# A nanobody against a fasciclin domain

An arginine on one of the target's helices was the most distinctive residue of this site: in the starting model, it paired its charge with a nanobody aspartate and lay against aromatic rings from separate loops. The target was a fasciclin domain-containing protein from Streptosporangiaceae, and the sequence used may represent just one domain of it.

Target sequence: MAKEPLVTAISSNPNLTNTVAAISRAQMTDRLNTVKDVTLFAPVNDAFNQRGQISDDRLTEIISYHVAEGRHSPFSLSDAALPTLQGGKLTVKRSGDSYTVNQAKVLCGNIQTANATVYFIDTVLEPR

Starting nanobody (VHH): QVQLVESGGGLVQPGGSLRLSCAASGFTSSIDIMAWFRQAPGKEREGVSWLWTFNGSTTYVDSVKDRFTISRHNANNTVYLQMNMLKPEDTAIYYCAAFRFGGRSRGEPIRWYWGQGTQVTVSS

A model of the two together, with the target as the first chain:
Amino acid sequence: MAKEPLVTAISSNPNLTNTVAAISRAQMTDRLNTVKDVTLFAPVNDAFNQRGQISDDRLTEIISYHVAEGRHSPFSLSDAALPTLQGGKLTVKRSGDSYTVNQAKVLCGNIQTANATVYFIDTVLEPR
Amino acid sequence: QVQLVESGGGLVQPGGSLRLSCAASGFTSSIDIMAWFRQAPGKEREGVSWLWTFNGSTTYVDSVKDRFTISRHNANNTVYLQMNMLKPEDTAIYYCAAFRFGGRSRGEPIRWYWGQGTQVTVSS
């Protein structure tokens, strides 16, 4: 069982180093380790490489958009509009055996940490 | 417990200015994000500006950047949106919003709190 809080738990994953770095640059590490029951849609490193650099003035908003309120299992994801810490919503659609979040493909997920569920995605989510 | 009350909306000509106010009560000392959203008729509510009080930064949507300024008066627990160079496309109901990581309170879900909105109309 995952007993570590969210950011601590994902910090050991070599495919999420850009996500962890972005959370740290936004000064959200402590908040995301202590918040109760969220879901993180974590872009893999290639997704960040494809997006390019995120300006400091937008960074906190973009990271906050990747964090949905509540824990969401695959059963609760289908055809959902998820409120985020950015204040806007994510649109989740099931497509066959996979899911998209807005336009991002979910690569794998339902990974449990002490306070959050994690899904890996192939694209950085942009608000609007 | 947290209540948000907007004021300062109204009718203004293009190029004019308005200052919106949002009085927050309840657990304002633990508010981590304060924001303004707006909703034009027939459109989805969209974010306008954020004050990320937990890290001290601000964000603006591109369409209002350099025209709008979000600020906070800690003594009065009031958040402001100074809107300059207003355009007809800024016409909308403006909502104050607040978010608390303070879900450390037992059993309380984290969520956004929303005000009732104040109308801004930019028309000649």

Structures and outcomes were computed rather than measured, so every verdict on binding is a prediction drawn from how the modelled interface scored. Residues are numbered sequentially along each chain, without an antibody numbering scheme.

The arginine was the target's Arg31. Around it, the nanobody's CDR1 and CDR2 loops faced a helical surface, while CDR3 reached across to the target's Val35 and the stretch from Thr84 to Gly87. Each mutant was made from the best design so far and compared with it.

## Polar contacts on the helical face

The replacement N55F, in CDR2, brought a large predicted loss. The nanobody's Asn55 had hydrogen-bonded to the backbone of the target's Ala26 and to Thr60, while resting against Gln27. With phenylalanine there, the complex could not be modelled with confidence, so its new contacts were unknown. A phenyl ring is bulkier than an amide and cannot make the same hydrogen bonds, and either difference may have mattered.

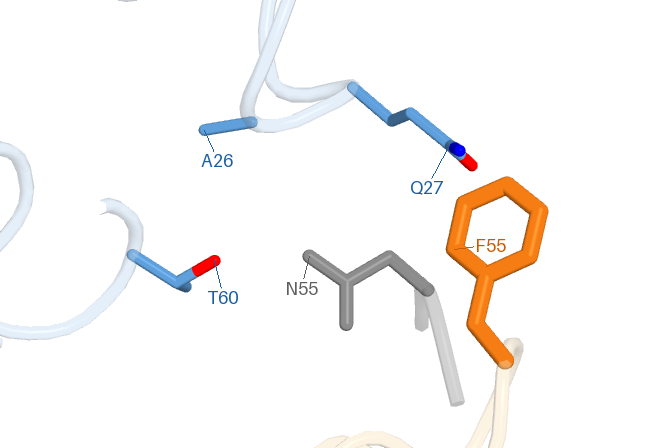
N55F laid onto the earlier design's pose near Ala26, Gln27 and Thr60, with the old side chain in gray, the new one in orange and the target's residues in blue. These views use one predicted model apiece and draw its polar contacts as dashes; the text goes by what most predictions agree on, which may be fewer bonds.

With D32N, in CDR1, the mutant scored far below the starting design. The nanobody's Asp32 had formed the salt bridge with the target's Arg31, and no reliable pose emerged once it was replaced. Asparagine has nearly the size and shape of aspartate but carries no charge, which suggested that the negative charge itself was important. The starting design remained the best so far.

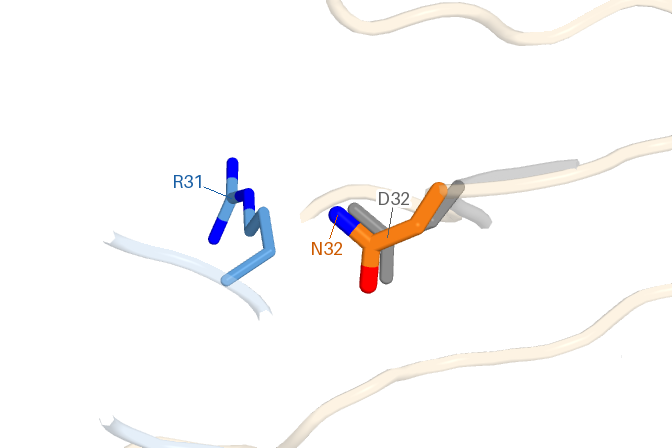
D32N beside the target's Arg31.

## CDR3 packing and the CDR2 edge

Replacing a CDR3 isoleucine with serine, I110S, made the modelled interaction weaker. Ile110 had lain against the target's Val35, whereas Ser110 formed a hydrogen bond to the backbone of Lys36. A hydroxyl group can make similar bonds with water, so the new bond was probably poor compensation for the lost nonpolar contact.

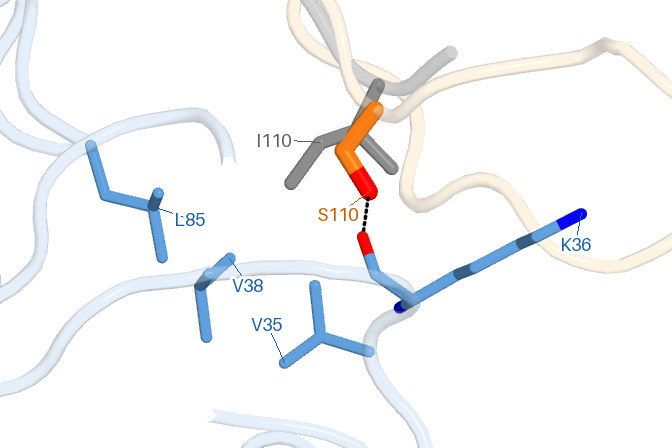
I110S with the target's Val35, Lys36, Val38 and Leu85.

The F99I mutant, also changed in CDR3, was a poorer predicted binder than the starting design. The ring of Phe99 had rested on the target's Leu85, but isoleucine only grazed Leu85 and Glu69. Both side chains are hydrophobic, so the likely problem was reach: the smaller one left Leu85 less covered, and no other gain made up for it.

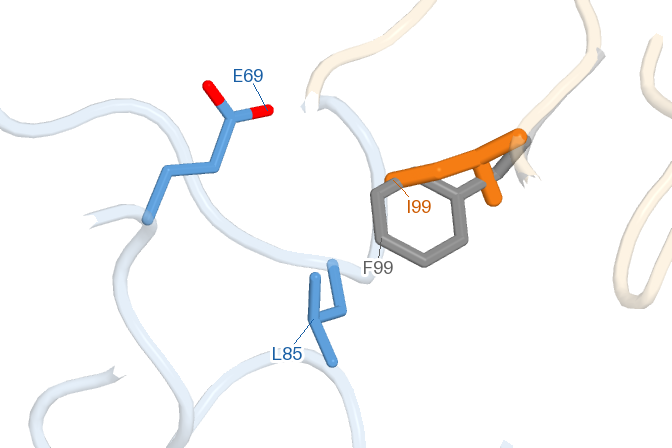
F99I near the target's Glu69 and Leu85.

Back in CDR2, N55Y gave a much lower predicted affinity. No dependable model showed what tyrosine did in place of Asn55 and its hydrogen bonds to the target's Ala26 and Thr60. Tyrosine can form hydrogen bonds, but its hydroxyl sits at the far end of a rigid ring. Together with N55F, this suggested that the position needed a short polar group close to the main chain.

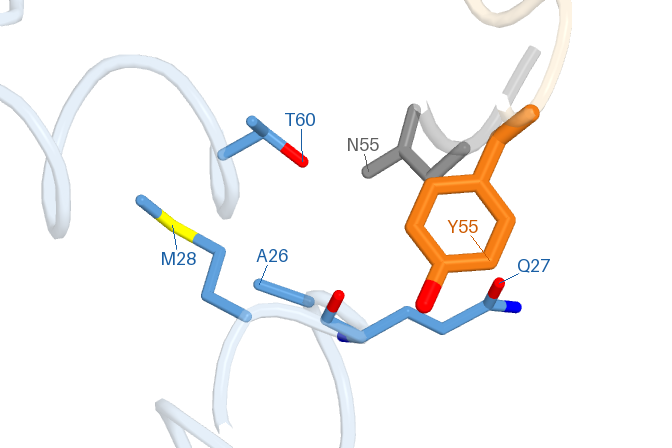
N55Y laid onto the earlier design's pose, with the target's Ala26, Gln27, Met28 and Thr60.

The CDR3 replacement I110P produced a predicted gain. Proline kept the contact that isoleucine had made with the target's Val35 and also settled against Lys36. Its compact ring offers nonpolar surface, which serine lacked, and restricts the backbone, so it may have held the loop in a suitable shape. This mutant became the best design so far, and Pro110 was carried forward.

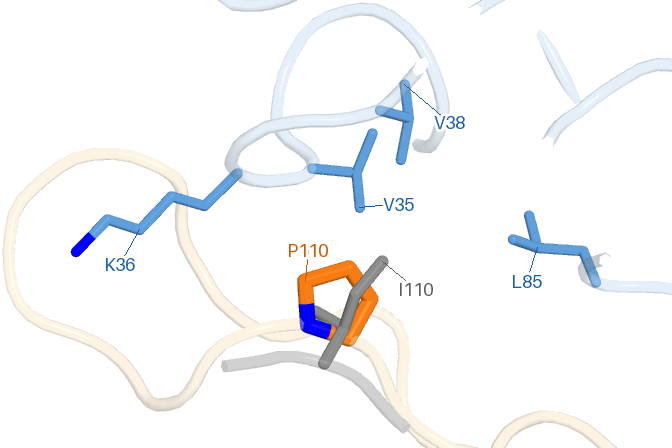
I110P with the target's Val35, Lys36, Val38 and Leu85.

In that background, F101M lowered the predicted affinity. Phe101 of CDR3 had spanned the target's Met28, Arg31, Val35 and Leu85, whereas methionine retained only Arg31 and Val35. A broad, flat ring seemed better able than a slim, flexible chain to bridge the helix and the neighboring loops. Phenylalanine was kept.

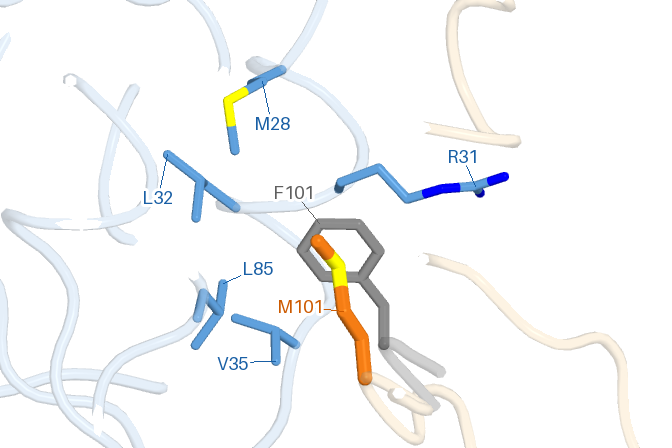
F101M among the target's Met28, Arg31, Leu32, Val35 and Leu85.

## Around the target's Leu85 and Val35

The modelled interaction became far weaker with W112Q, in CDR3. Trp112 had hydrogen-bonded to the backbone of the target's Thr84 while lying across Leu85, Gln86 and Gly87. The glutamine mutant could not be placed confidently on the target. Glutamine can donate a hydrogen bond, as tryptophan does, but it lacks the wide ring surface that probably made this position valuable.

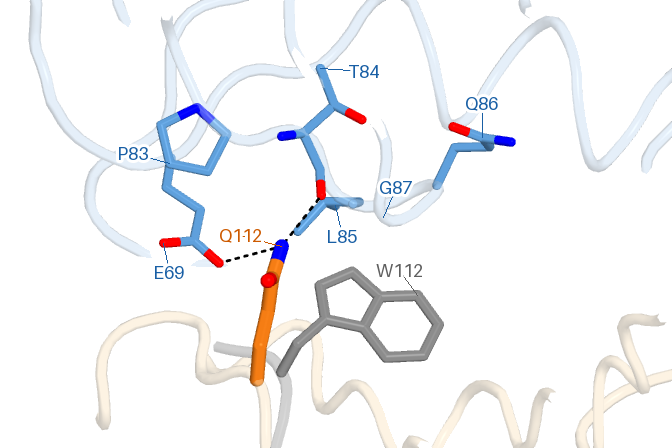
W112Q with the target's Glu69 and the stretch from Pro83 to Gly87.

At the same position, W112H scored below the best design so far. Histidine contacted the target's Glu69 and hydrogen-bonded to it, giving up tryptophan's hold on Thr84 through Gly87. Elsewhere, the nanobody's Phe99 exchanged Leu85 for Gln86 and Gly87, and its Glu108 gained a main-chain hydrogen bond with the target's Lys36. These adjustments apparently did not replace what the larger ring had supplied, and Trp112 stayed.

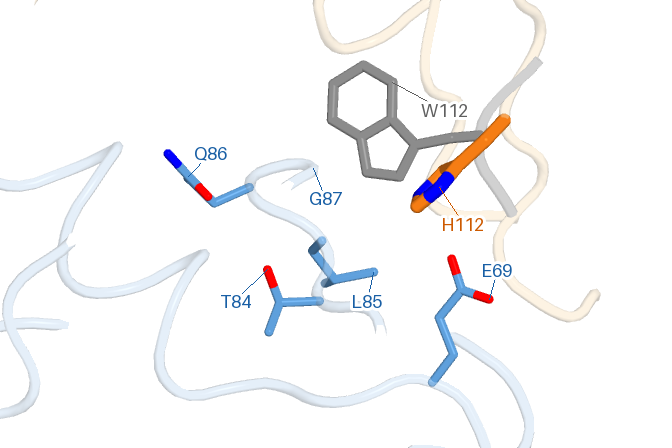
W112H with the target's Glu69, Thr84, Leu85, Gln86 and Gly87.

A large predicted loss followed P110Y. Tyrosine lay against the target's Val35 and Lys36 just as proline had, so the contacts did not explain the result. Its bulk, or the loss of proline's backbone restraint, may have been responsible. Of the residues tried here, the compact nonpolar ones had fared best, and Pro110 was retained.

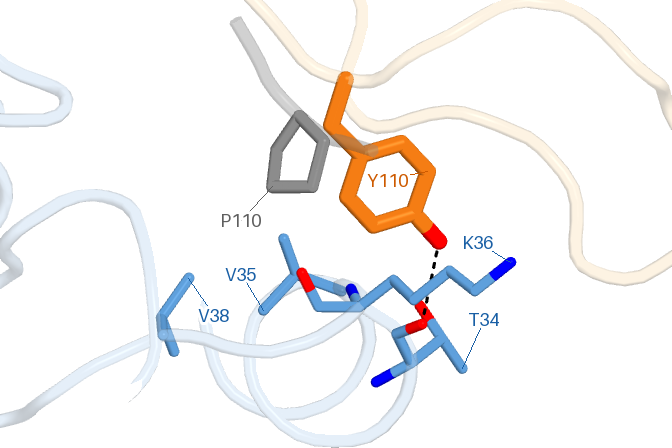
P110Y beside the target's Thr34, Val35, Lys36 and Val38.

## The tip of CDR2

The F54Y mutant was a much poorer predicted binder. The nanobody's Phe54 had nestled among the target's Met28, Arg31 and Thr60, and the tyrosine version yielded no trustworthy pose. The only chemical difference was a hydroxyl on the end of the ring. One plausible reading was that this spot had neither room nor a hydrogen-bond partner for it.

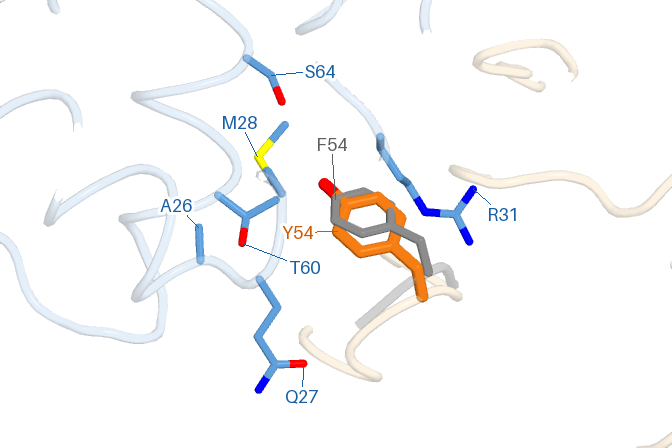
F54Y with the target's Ala26, Gln27, Met28, Arg31, Thr60 and Ser64.

With S57R, the modelled interaction grew stronger. The nanobody's Ser57 had only brushed the target's Thr60, whereas arginine reached the backbone of Arg25 and hydrogen-bonded to it. In CDR3, the backbone of Gly107 also gained a hydrogen bond to the target's Lys36. Arginine's length and its donor groups suit an exposed backbone carbonyl, although the distant change may have contributed as well. This mutant became the best design so far, carrying both Arg57 and Pro110.

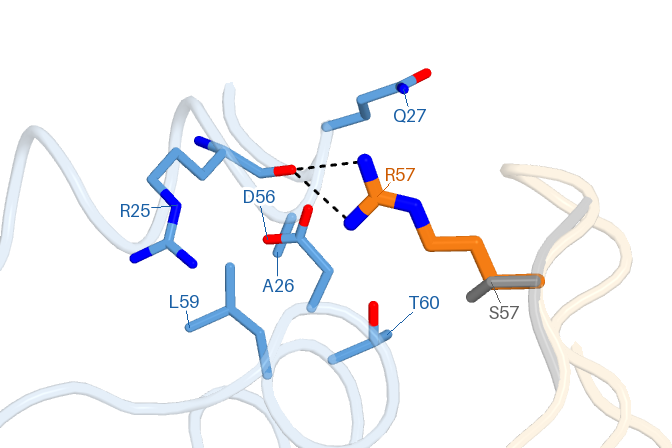
S57R with the target's Arg25, Ala26, Gln27, Asp56, Leu59 and Thr60.

## CDR3 along the target's Asp30 to Lys36

Two CDR3 replacements made together, F99N and E108W, raised the predicted affinity. Asn99 only skimmed the target's Glu69 and Leu85, giving up phenylalanine's close contact with the leucine. Glu108 had made little contact with the target's Lys36, but Trp108 formed a backbone-to-backbone hydrogen bond with it.

The neighboring contacts changed too. The nanobody's Pro109 came to rest on Lys36, and Pro110 reached Glu69 and Leu85. Meanwhile, Phe101 lost touch with the target's Met28, and Arg104 lost both a main-chain bond to Thr34 and its contact with Lys36. Pro110 may have covered Leu85 in place of Phe99, which could explain why losing that ring was tolerated here but not in F99I. Neither replacement was tried alone, so the gain belonged to the pair, and both were carried forward in the new best design so far.

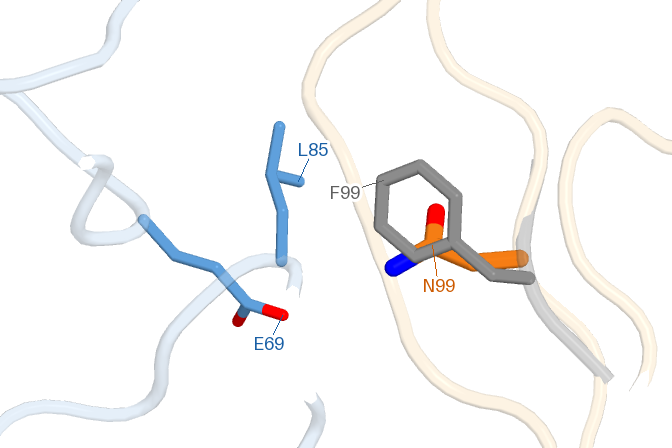
F99N near the target's Glu69 and Leu85.

The paired CDR3 replacements R104K and R111K left the predicted affinity about the same. Arg104 had formed a salt bridge with the target's Asp30, whereas lysine lay only loosely near Asp30 and Thr34. At position 111, either side chain just grazed the target's Glu69. Both replacements preserved positive charge, and the result suggested that this particular salt bridge added little. The pair was not adopted.

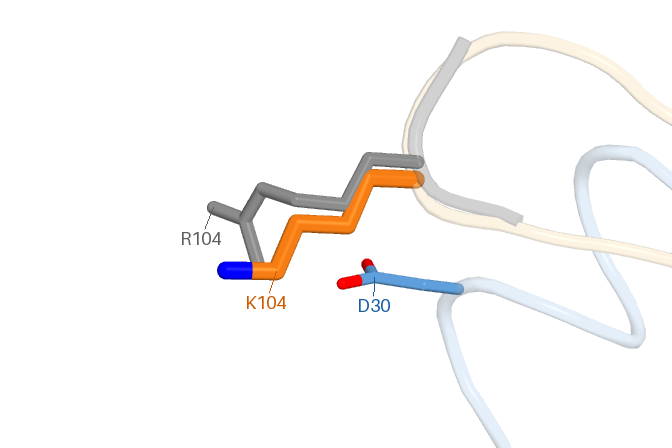
R104K beside the target's Asp30.

G102N, in CDR3, scored roughly level with the best design so far. Glycine had scarcely met the target's Arg31 and Thr34, while asparagine leaned on Arg31 and hydrogen-bonded to Thr34. The added contacts brought no clear predicted benefit, perhaps because removing water from the amide or losing glycine's flexibility offset them. Gly102 remained.

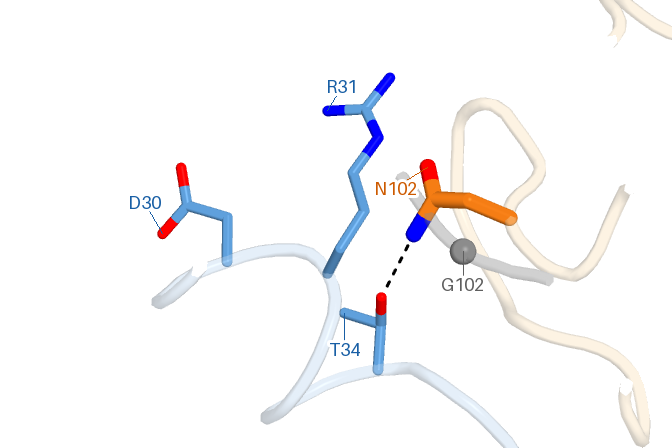
G102N with the target's Asp30, Arg31 and Thr34.

The modelled interaction was essentially unchanged by W108Y. Tyrosine kept the same backbone-to-backbone hydrogen bond with the target's Lys36 that tryptophan had made. Because this bond used no side-chain atoms, the choice between the two rings probably mattered little. Trp108 was left in place.

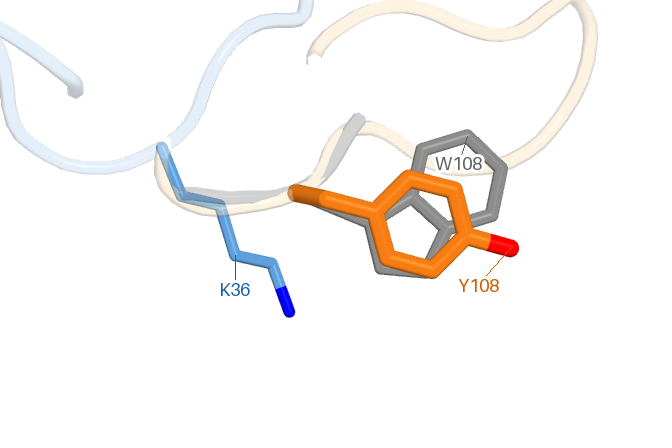
W108Y beside the target's Lys36.

## The whole interface

The best design overall combined S57R, F99N, E108W and I110P. It was a far better predicted binder than the starting nanobody, and its interface was modelled with confidence.

Final nanobody: QVQLVESGGGLVQPGGSLRLSCAASGFTSSIDIMAWFRQAPGKEREGVSWLWTFNGRTTYVDSVKDRFTISRHNANNTVYLQMNMLKPEDTAIYYCAANRFGGRSRGWPPRWYWGQGTQVTVSS

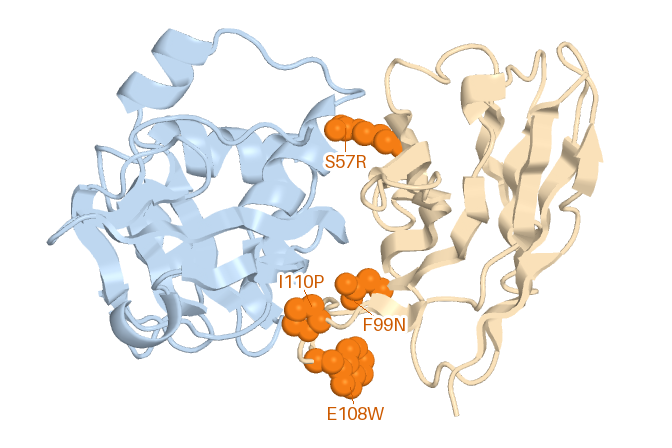
The whole final complex, with the target in pale blue, the nanobody in pale orange and the side chains that differ from the start as orange spheres.

On the helical face, the predictions favored a negative charge at nanobody position 32 opposite the target's Arg31, with phenylalanines at 54 and 101 lying against that arginine. They favored a short polar asparagine at 55 for the target's Ala26 and Thr60, and a long arginine at 57 reaching the backbone of Arg25. The nanobody's Phe37, Trp50, Trp52, Thr59 and Lys65 also held contacts in the final model, but their importance was not tested.

Along the target's loops and strands, the predictions favored tryptophan at 112 across Thr84 to Gly87, and a compact proline at 110, which finally touched Val35, Val38, Glu69 and Leu85. Asn99 and Trp108 were supported only as a pair, with tyrosine serving about as well at 108. The changes tried at 102, 104 and 111 made little difference.

The predictions argued against neutralizing Asp32, placing an aromatic ring at 55, introducing tyrosine at 54 or 110, or shrinking the side chains at 101 and 112. They also gave no support to trading close packing for a new hydrogen bond, which weakened the modelled interaction at both 110 and 112.